Side-chain changes in a minibinder against Bartonella virulence-associated protein A

Our target was virulence-associated protein A from Bartonella, in a sequence that may cover just one domain. The site took in its N-terminal loop, a neighboring helix rich in glutamate, and two later helices with the loop between them. The binder was a helical miniprotein of 94 residues. Nobody measured binding here: every structure and every effect came from a computed prediction.

The target sequence: MMYNPPHPGGILKEELLDERGLTITEAANRLGVARLTLSRVLNCHAAISINLALRLEIAGLNDAEFWLKLQQKHDLWQARHNNPMPDISSLEQVSHP

The starting binder: SRATRLRRAQAKHRSSTILYNIVRRASRSKGLRSPDVDRALGDVRSALRAIRRLIRAGDLDGAARLFALLPGKFERLQDALREAEEREERRRAA

At the outset, binder helix 1 laid Ile18, Leu19 and Ile22 around target Ile11, while its Arg25 formed a salt bridge with target Glu14. Binder helix 3 met the target's N-terminal loop, with Gln78, Arg82 and Glu85 gathered around target Tyr3. Each mutant was made from, and compared with, the parent sequence, meaning the best design up to that point.

Mutant 1. Leu19Asn, in binder helix 1, was predicted to weaken binding. The leucine had rested against target Pro6 and Ile11, and with asparagine the binder could not be placed reliably. A polar amide was probably a poor partner for those two nonpolar side chains, and leucine stayed.

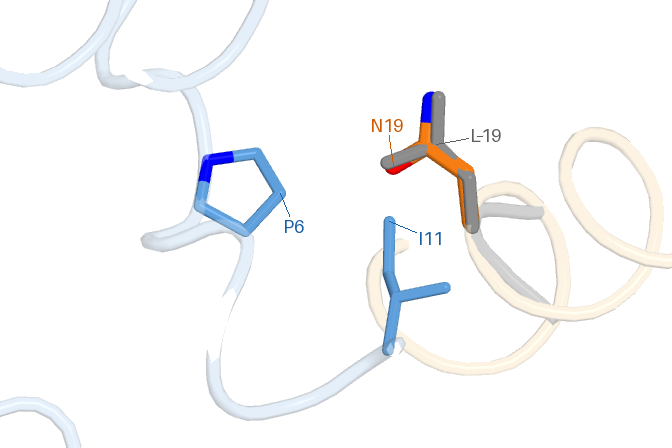
Leu19Asn overlaid on the parent pose, with the old side chain in gray, the new one in orange, and target Pro6 and Ile11 in blue. Throughout, dashed lines are the polar contacts of just the one model drawn; the text follows the consensus of the predictions, so the two can differ.

Mutant 2. Gln78Val, in helix 3, gave a large predicted loss. Glutamine had lain against target Met2 and Tyr3, whereas the valine mutant found no convincing position on the target. Valine is shorter, has no side-chain hydrogen bonds to offer and is less comfortable in a helix, and any of these could have mattered.

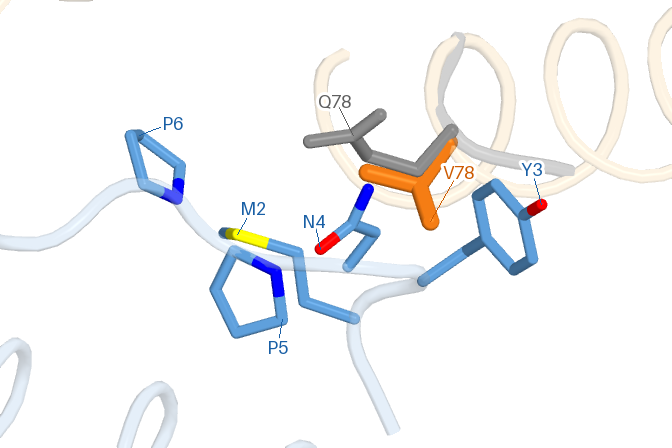
Gln78Val overlaid on the parent pose, beside the target loop from Met2 to Pro6.

Mutant 3. Ser15Thr, in helix 1, came out behind in the prediction. Serine had made hydrogen bonds to target Glu15 and Asn62 and touched target Phe66. With threonine, the arrangement of the complex became uncertain. Perhaps the added methyl group disturbed the hydroxyl's geometry without supplying enough nonpolar surface to compensate.

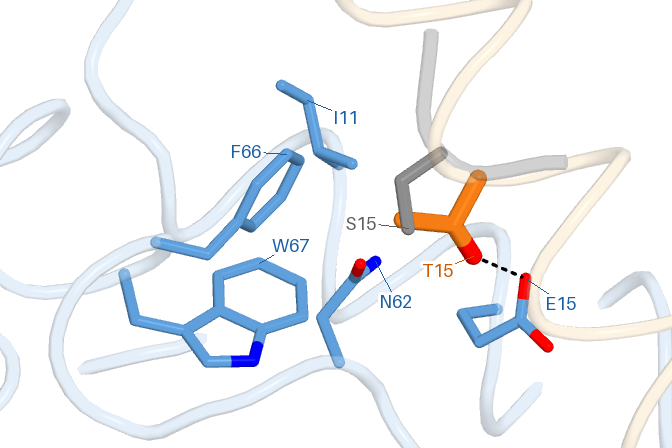
Ser15Thr among target Ile11, Glu15, Asn62, Phe66 and Trp67.

Mutant 4. Ser16Tyr, one residue along, was predicted to strengthen binding. Serine had no consistent partner, but tyrosine reached target Phe66, and the meeting of two aromatic rings plausibly buried surface that had been left open. Elsewhere, binder Arg14 gained a salt bridge to target Glu19, and binder Ile22 met target Pro6. This mutant became the parent sequence.

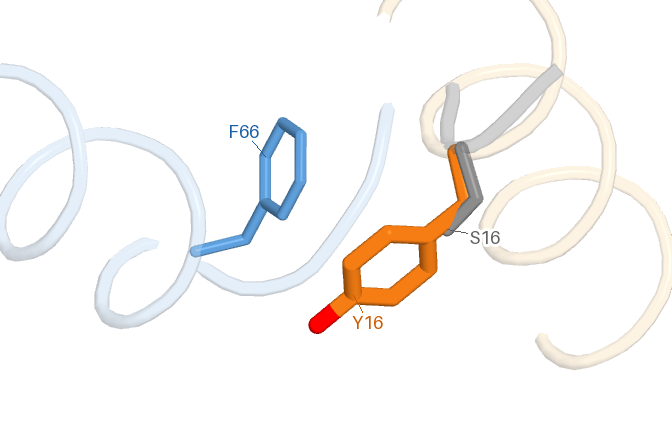
Ser16Tyr beside target Phe66.

Mutant 5. With Leu32Phe, in the loop after helix 1, predicted affinity fell. Leucine had made no lasting contact with the target, and phenylalanine only grazed target Tyr3. So faint a contact may not have repaid the cost of fitting a ring into the loop.

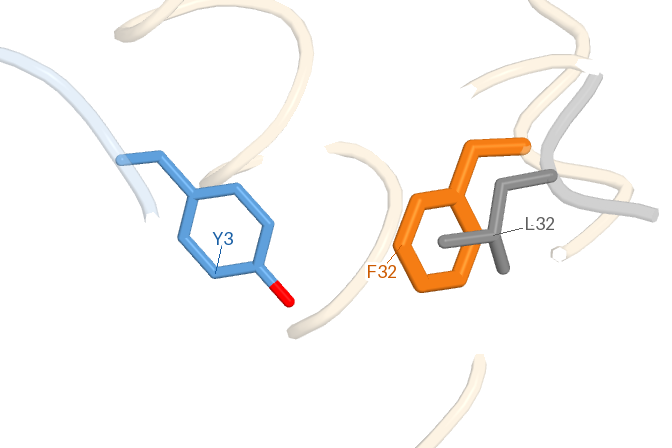
Leu32Phe near target Tyr3.

Mutant 6. Lys30Met, near the end of helix 1, was strongly disfavored by the calculation. The lysine had no regular target partner in this parent, yet without it the model could not settle on a docking position. Methionine keeps much of lysine's length and drops its charge, but the contacts did not explain the loss.

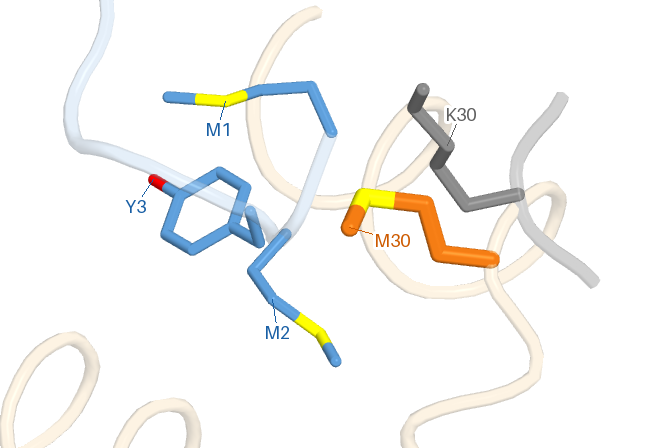
Lys30Met with target Met1, Met2 and Tyr3.

Mutant 7. Lys30Phe, at the same position, came out far behind in the prediction. Again there was no trustworthy complex to inspect. With both a flexible and an aromatic nonpolar residue faring badly, we might infer that the position needed charge or polarity. Lysine was retained.

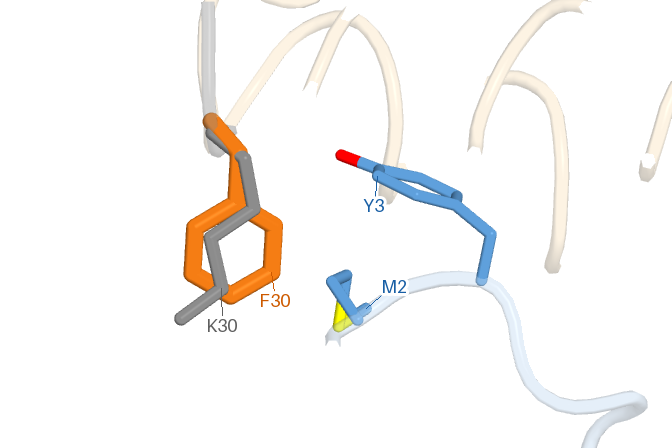
Lys30Phe overlaid on the parent pose, near target Met2 and Tyr3.

Mutant 8. Tyr16Phe, in helix 1, brought a predicted loss. Either ring sat against target Phe66, and binder Ser15 even added packing against target Asn62, so the contacts offered no clear cause. The only chemical difference was tyrosine's hydroxyl, which may have suited a ring edge exposed to water.

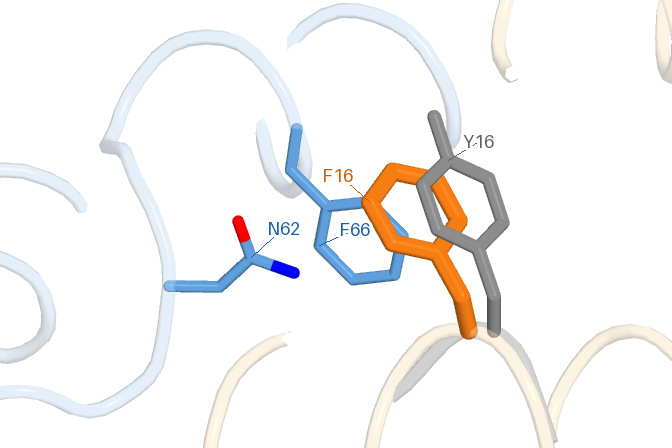
Tyr16Phe with target Asn62 and Phe66.

Mutant 9. Glu85Phe, in helix 3, left predicted affinity about where it was. Both side chains leaned on target Tyr3, so exchanging an acid for an aromatic ring apparently bought nothing there. The parent sequence kept its glutamate.

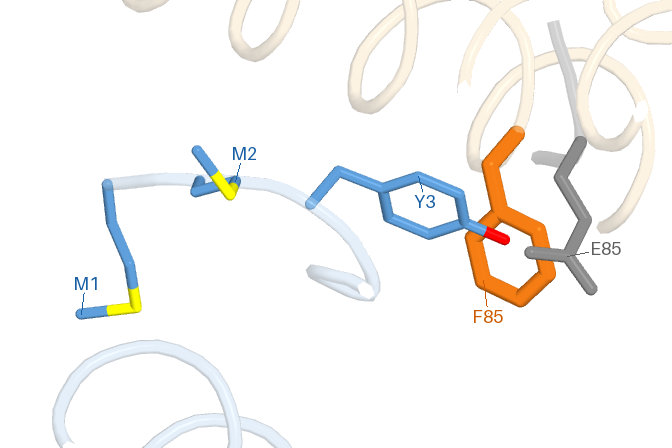
Glu85Phe beside target Met1, Met2 and Tyr3.

Mutant 10. Ile18Val, in helix 1, was disfavored by the calculation. Isoleucine had spanned target Ile11, Glu14 and Glu15, while valine, one carbon smaller, no longer reached Glu15. Even a glutamate offers nonpolar surface along its stem, and losing that packing probably accounted for the difference.

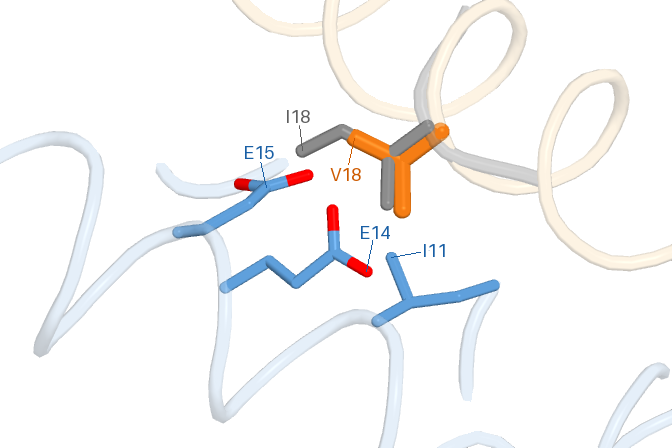
Ile18Val with target Ile11, Glu14 and Glu15.

Mutant 11. For Leu81Phe, in helix 3, predicted affinity fell steeply. Leucine had nestled against target Tyr3, and the mutant had no dependable binding geometry. The likeliest reading was that a broad, rigid ring did not fit the space leucine had occupied.

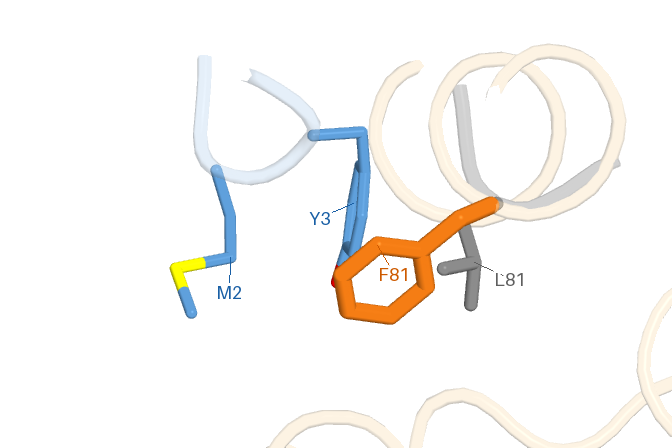
Leu81Phe overlaid on the parent pose, next to target Met2 and Tyr3.

Mutant 12. Val23Leu, in helix 1, produced a predicted gain. Valine had touched only target Pro6, whereas the longer leucine bridged Pro6 and Tyr3. Far along the helix, binder Arg8 gained hydrogen bonds to the backbone of target Glu57 and Ile58 and contact with target Gly60. In exchange, binder Ser15 lost its hydrogen bond to target Asn62, binder Leu19 left target Pro6, and binder Arg25 lost its salt bridge to target Glu14. The whole helix seemed to have resettled, so the benefit may not have been purely local. Leu23 joined Tyr16 in the parent sequence.

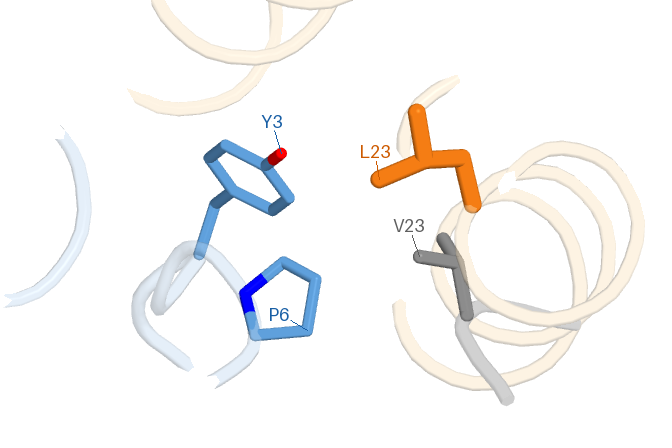
Val23Leu with target Tyr3 and Pro6.

Mutant 13. Arg8Asn, early in helix 1, was predicted to weaken binding. Asparagine still touched target Gly60, but was presumably too short to make arginine's hydrogen bonds to the backbone of target Glu57 and Ile58. Binder Ser15 also lost its hydrogen bonding to target Glu15 and its packing against target Asn62. That suggested the arginine had helped hold this stretch of helix in place.

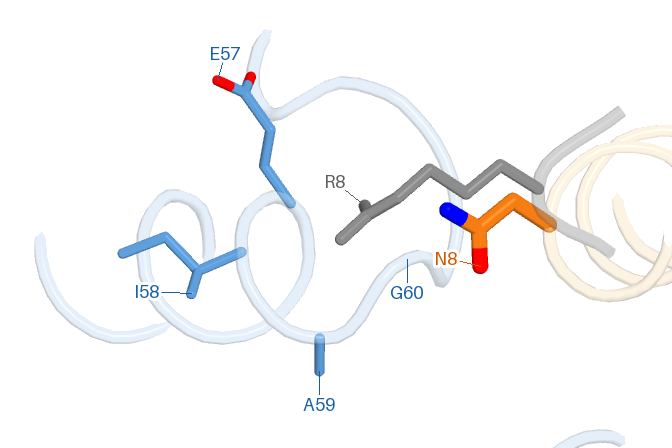
Arg8Asn beside target Glu57, Ile58, Ala59 and Gly60.

Mutant 14. Glu85Gly, in helix 3, came out ahead in the prediction. Glutamate had lain against target Met2 and Tyr3 and hydrogen-bonded to their backbone, while glycine merely brushed the target's N-terminal end. Binder Gln78 gained packing against target Tyr3, and binder Lys30 lost a hydrogen bond it had by then formed with the backbone of target Met2. Since phenylalanine had made no difference here, removing bulk may have mattered more than removing charge, perhaps by letting Tyr3 settle. The contacts explained this only in part. Gly85 was carried forward.

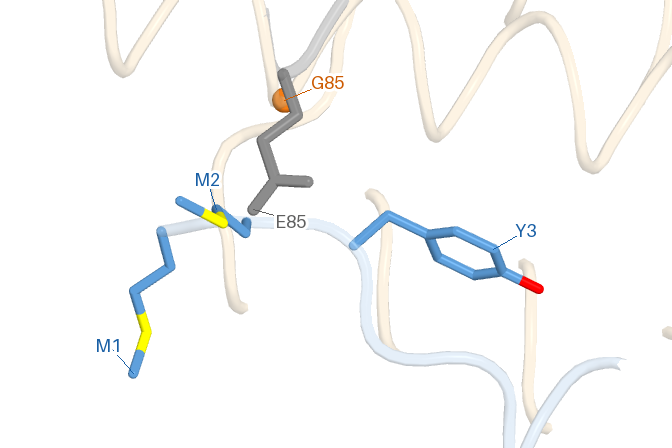
Glu85Gly with target Met1, Met2 and Tyr3.

Mutant 15. With Ser15Ile, in helix 1, predicted affinity rose. By now the serine was only resting against target Asn62 and Phe66. Isoleucine reached target Glu15, Leu61, Phe66 and Trp67, a largely hydrophobic pocket, and filling it apparently outweighed the loss of the salt bridge from binder Arg14 to target Glu19. Recall that threonine, which branches in the same way, had been disfavored. Isoleucine's larger, wholly nonpolar side chain could explain the contrast, although the two were tried in different parents. Ile15 entered the parent sequence.

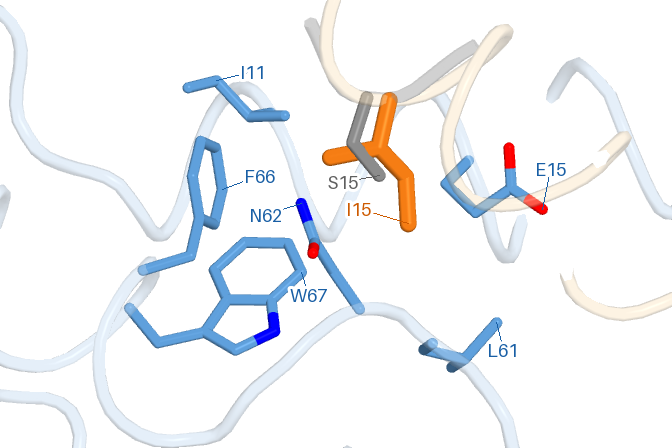
Ser15Ile among target Ile11, Glu15, Leu61, Asn62, Phe66 and Trp67.

Mutant 16. Ile22Leu, in helix 1, came out about level in the prediction. Isoleucine had contacted target Pro6, and leucine contacted target Ile11 instead. One nonpolar contact for another looked like an even trade, and isoleucine stayed.

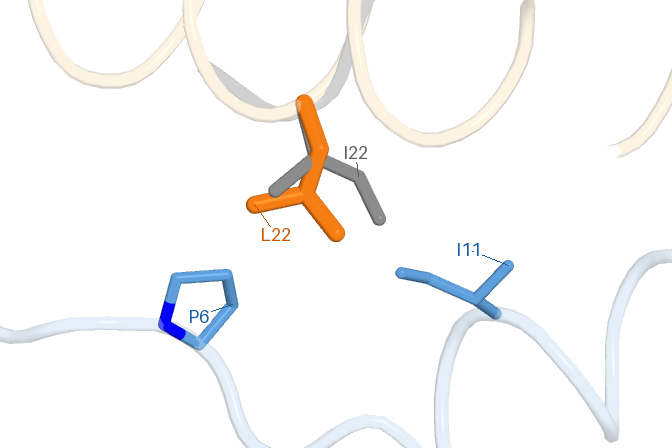
Ile22Leu with target Pro6 and Ile11.

Mutant 17. Glu75Gly, in helix 3, made no appreciable difference to predicted binding. Glutamate had formed a salt bridge with target Lys73, and glycine had no persistent contact. Exposed ion pairs often contribute little because water competes for both charges, which may have been the case here. The mutation was not kept.

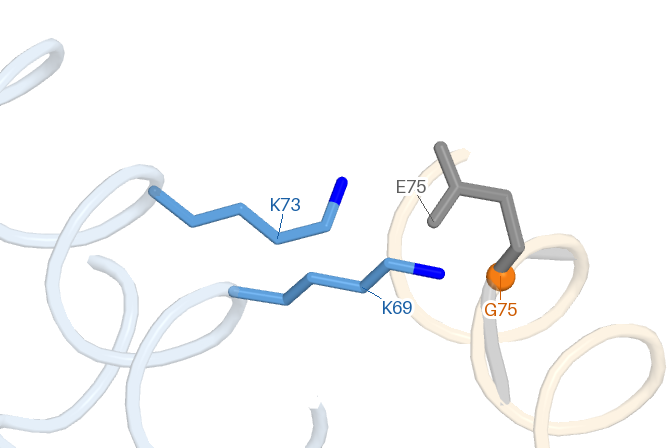
Glu75Gly near target Lys69 and Lys73.

The best design overall was therefore mutant 15, which carried Ser15Ile, Ser16Tyr, Val23Leu and Glu85Gly. It came out far ahead of the start in the prediction, and its interface was modelled with confidence.

The final sequence: SRATRLRRAQAKHRIYTILYNILRRASRSKGLRSPDVDRALGDVRSALRAIRRLIRAGDLDGAARLFALLPGKFERLQDALREAGEREERRRAA

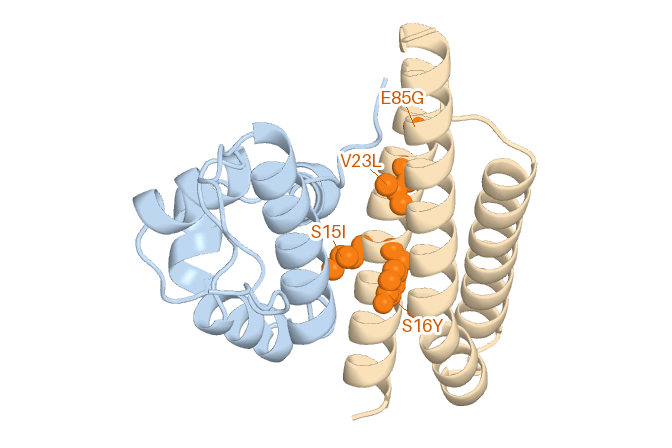
The whole final complex, with the target in pale blue, the binder in pale orange, and the side chains that differ from the start as orange spheres.

So what did this target want from a binder? Above all, the predictions favored a continuous nonpolar face on helix 1. That meant isoleucine at position 15 against target Leu61, Phe66 and Trp67, tyrosine at 16 against target Phe66, and isoleucine at 18 and leucine at 19 around target Ile11. Position 22 accepted isoleucine or leucine, while position 23 did better with a leucine that reached both target Tyr3 and Pro6.

Around that face, the calculation favored a long hydrogen-bond donor, arginine, at binder position 8, facing the backbone of target Glu57 and Ile58. Near target Tyr3, it preferred glutamine at binder position 78, leucine at 32 and 81, and glycine at 85. The salt bridge from binder Glu75 appeared dispensable. The changes to avoid, by these predictions, were threonine at 15, loss of the tyrosine hydroxyl at 16, shortening to valine at 18 or 78, a polar amide at 19, phenylalanine at 32 or 81, and nonpolar replacements for binder Lys30.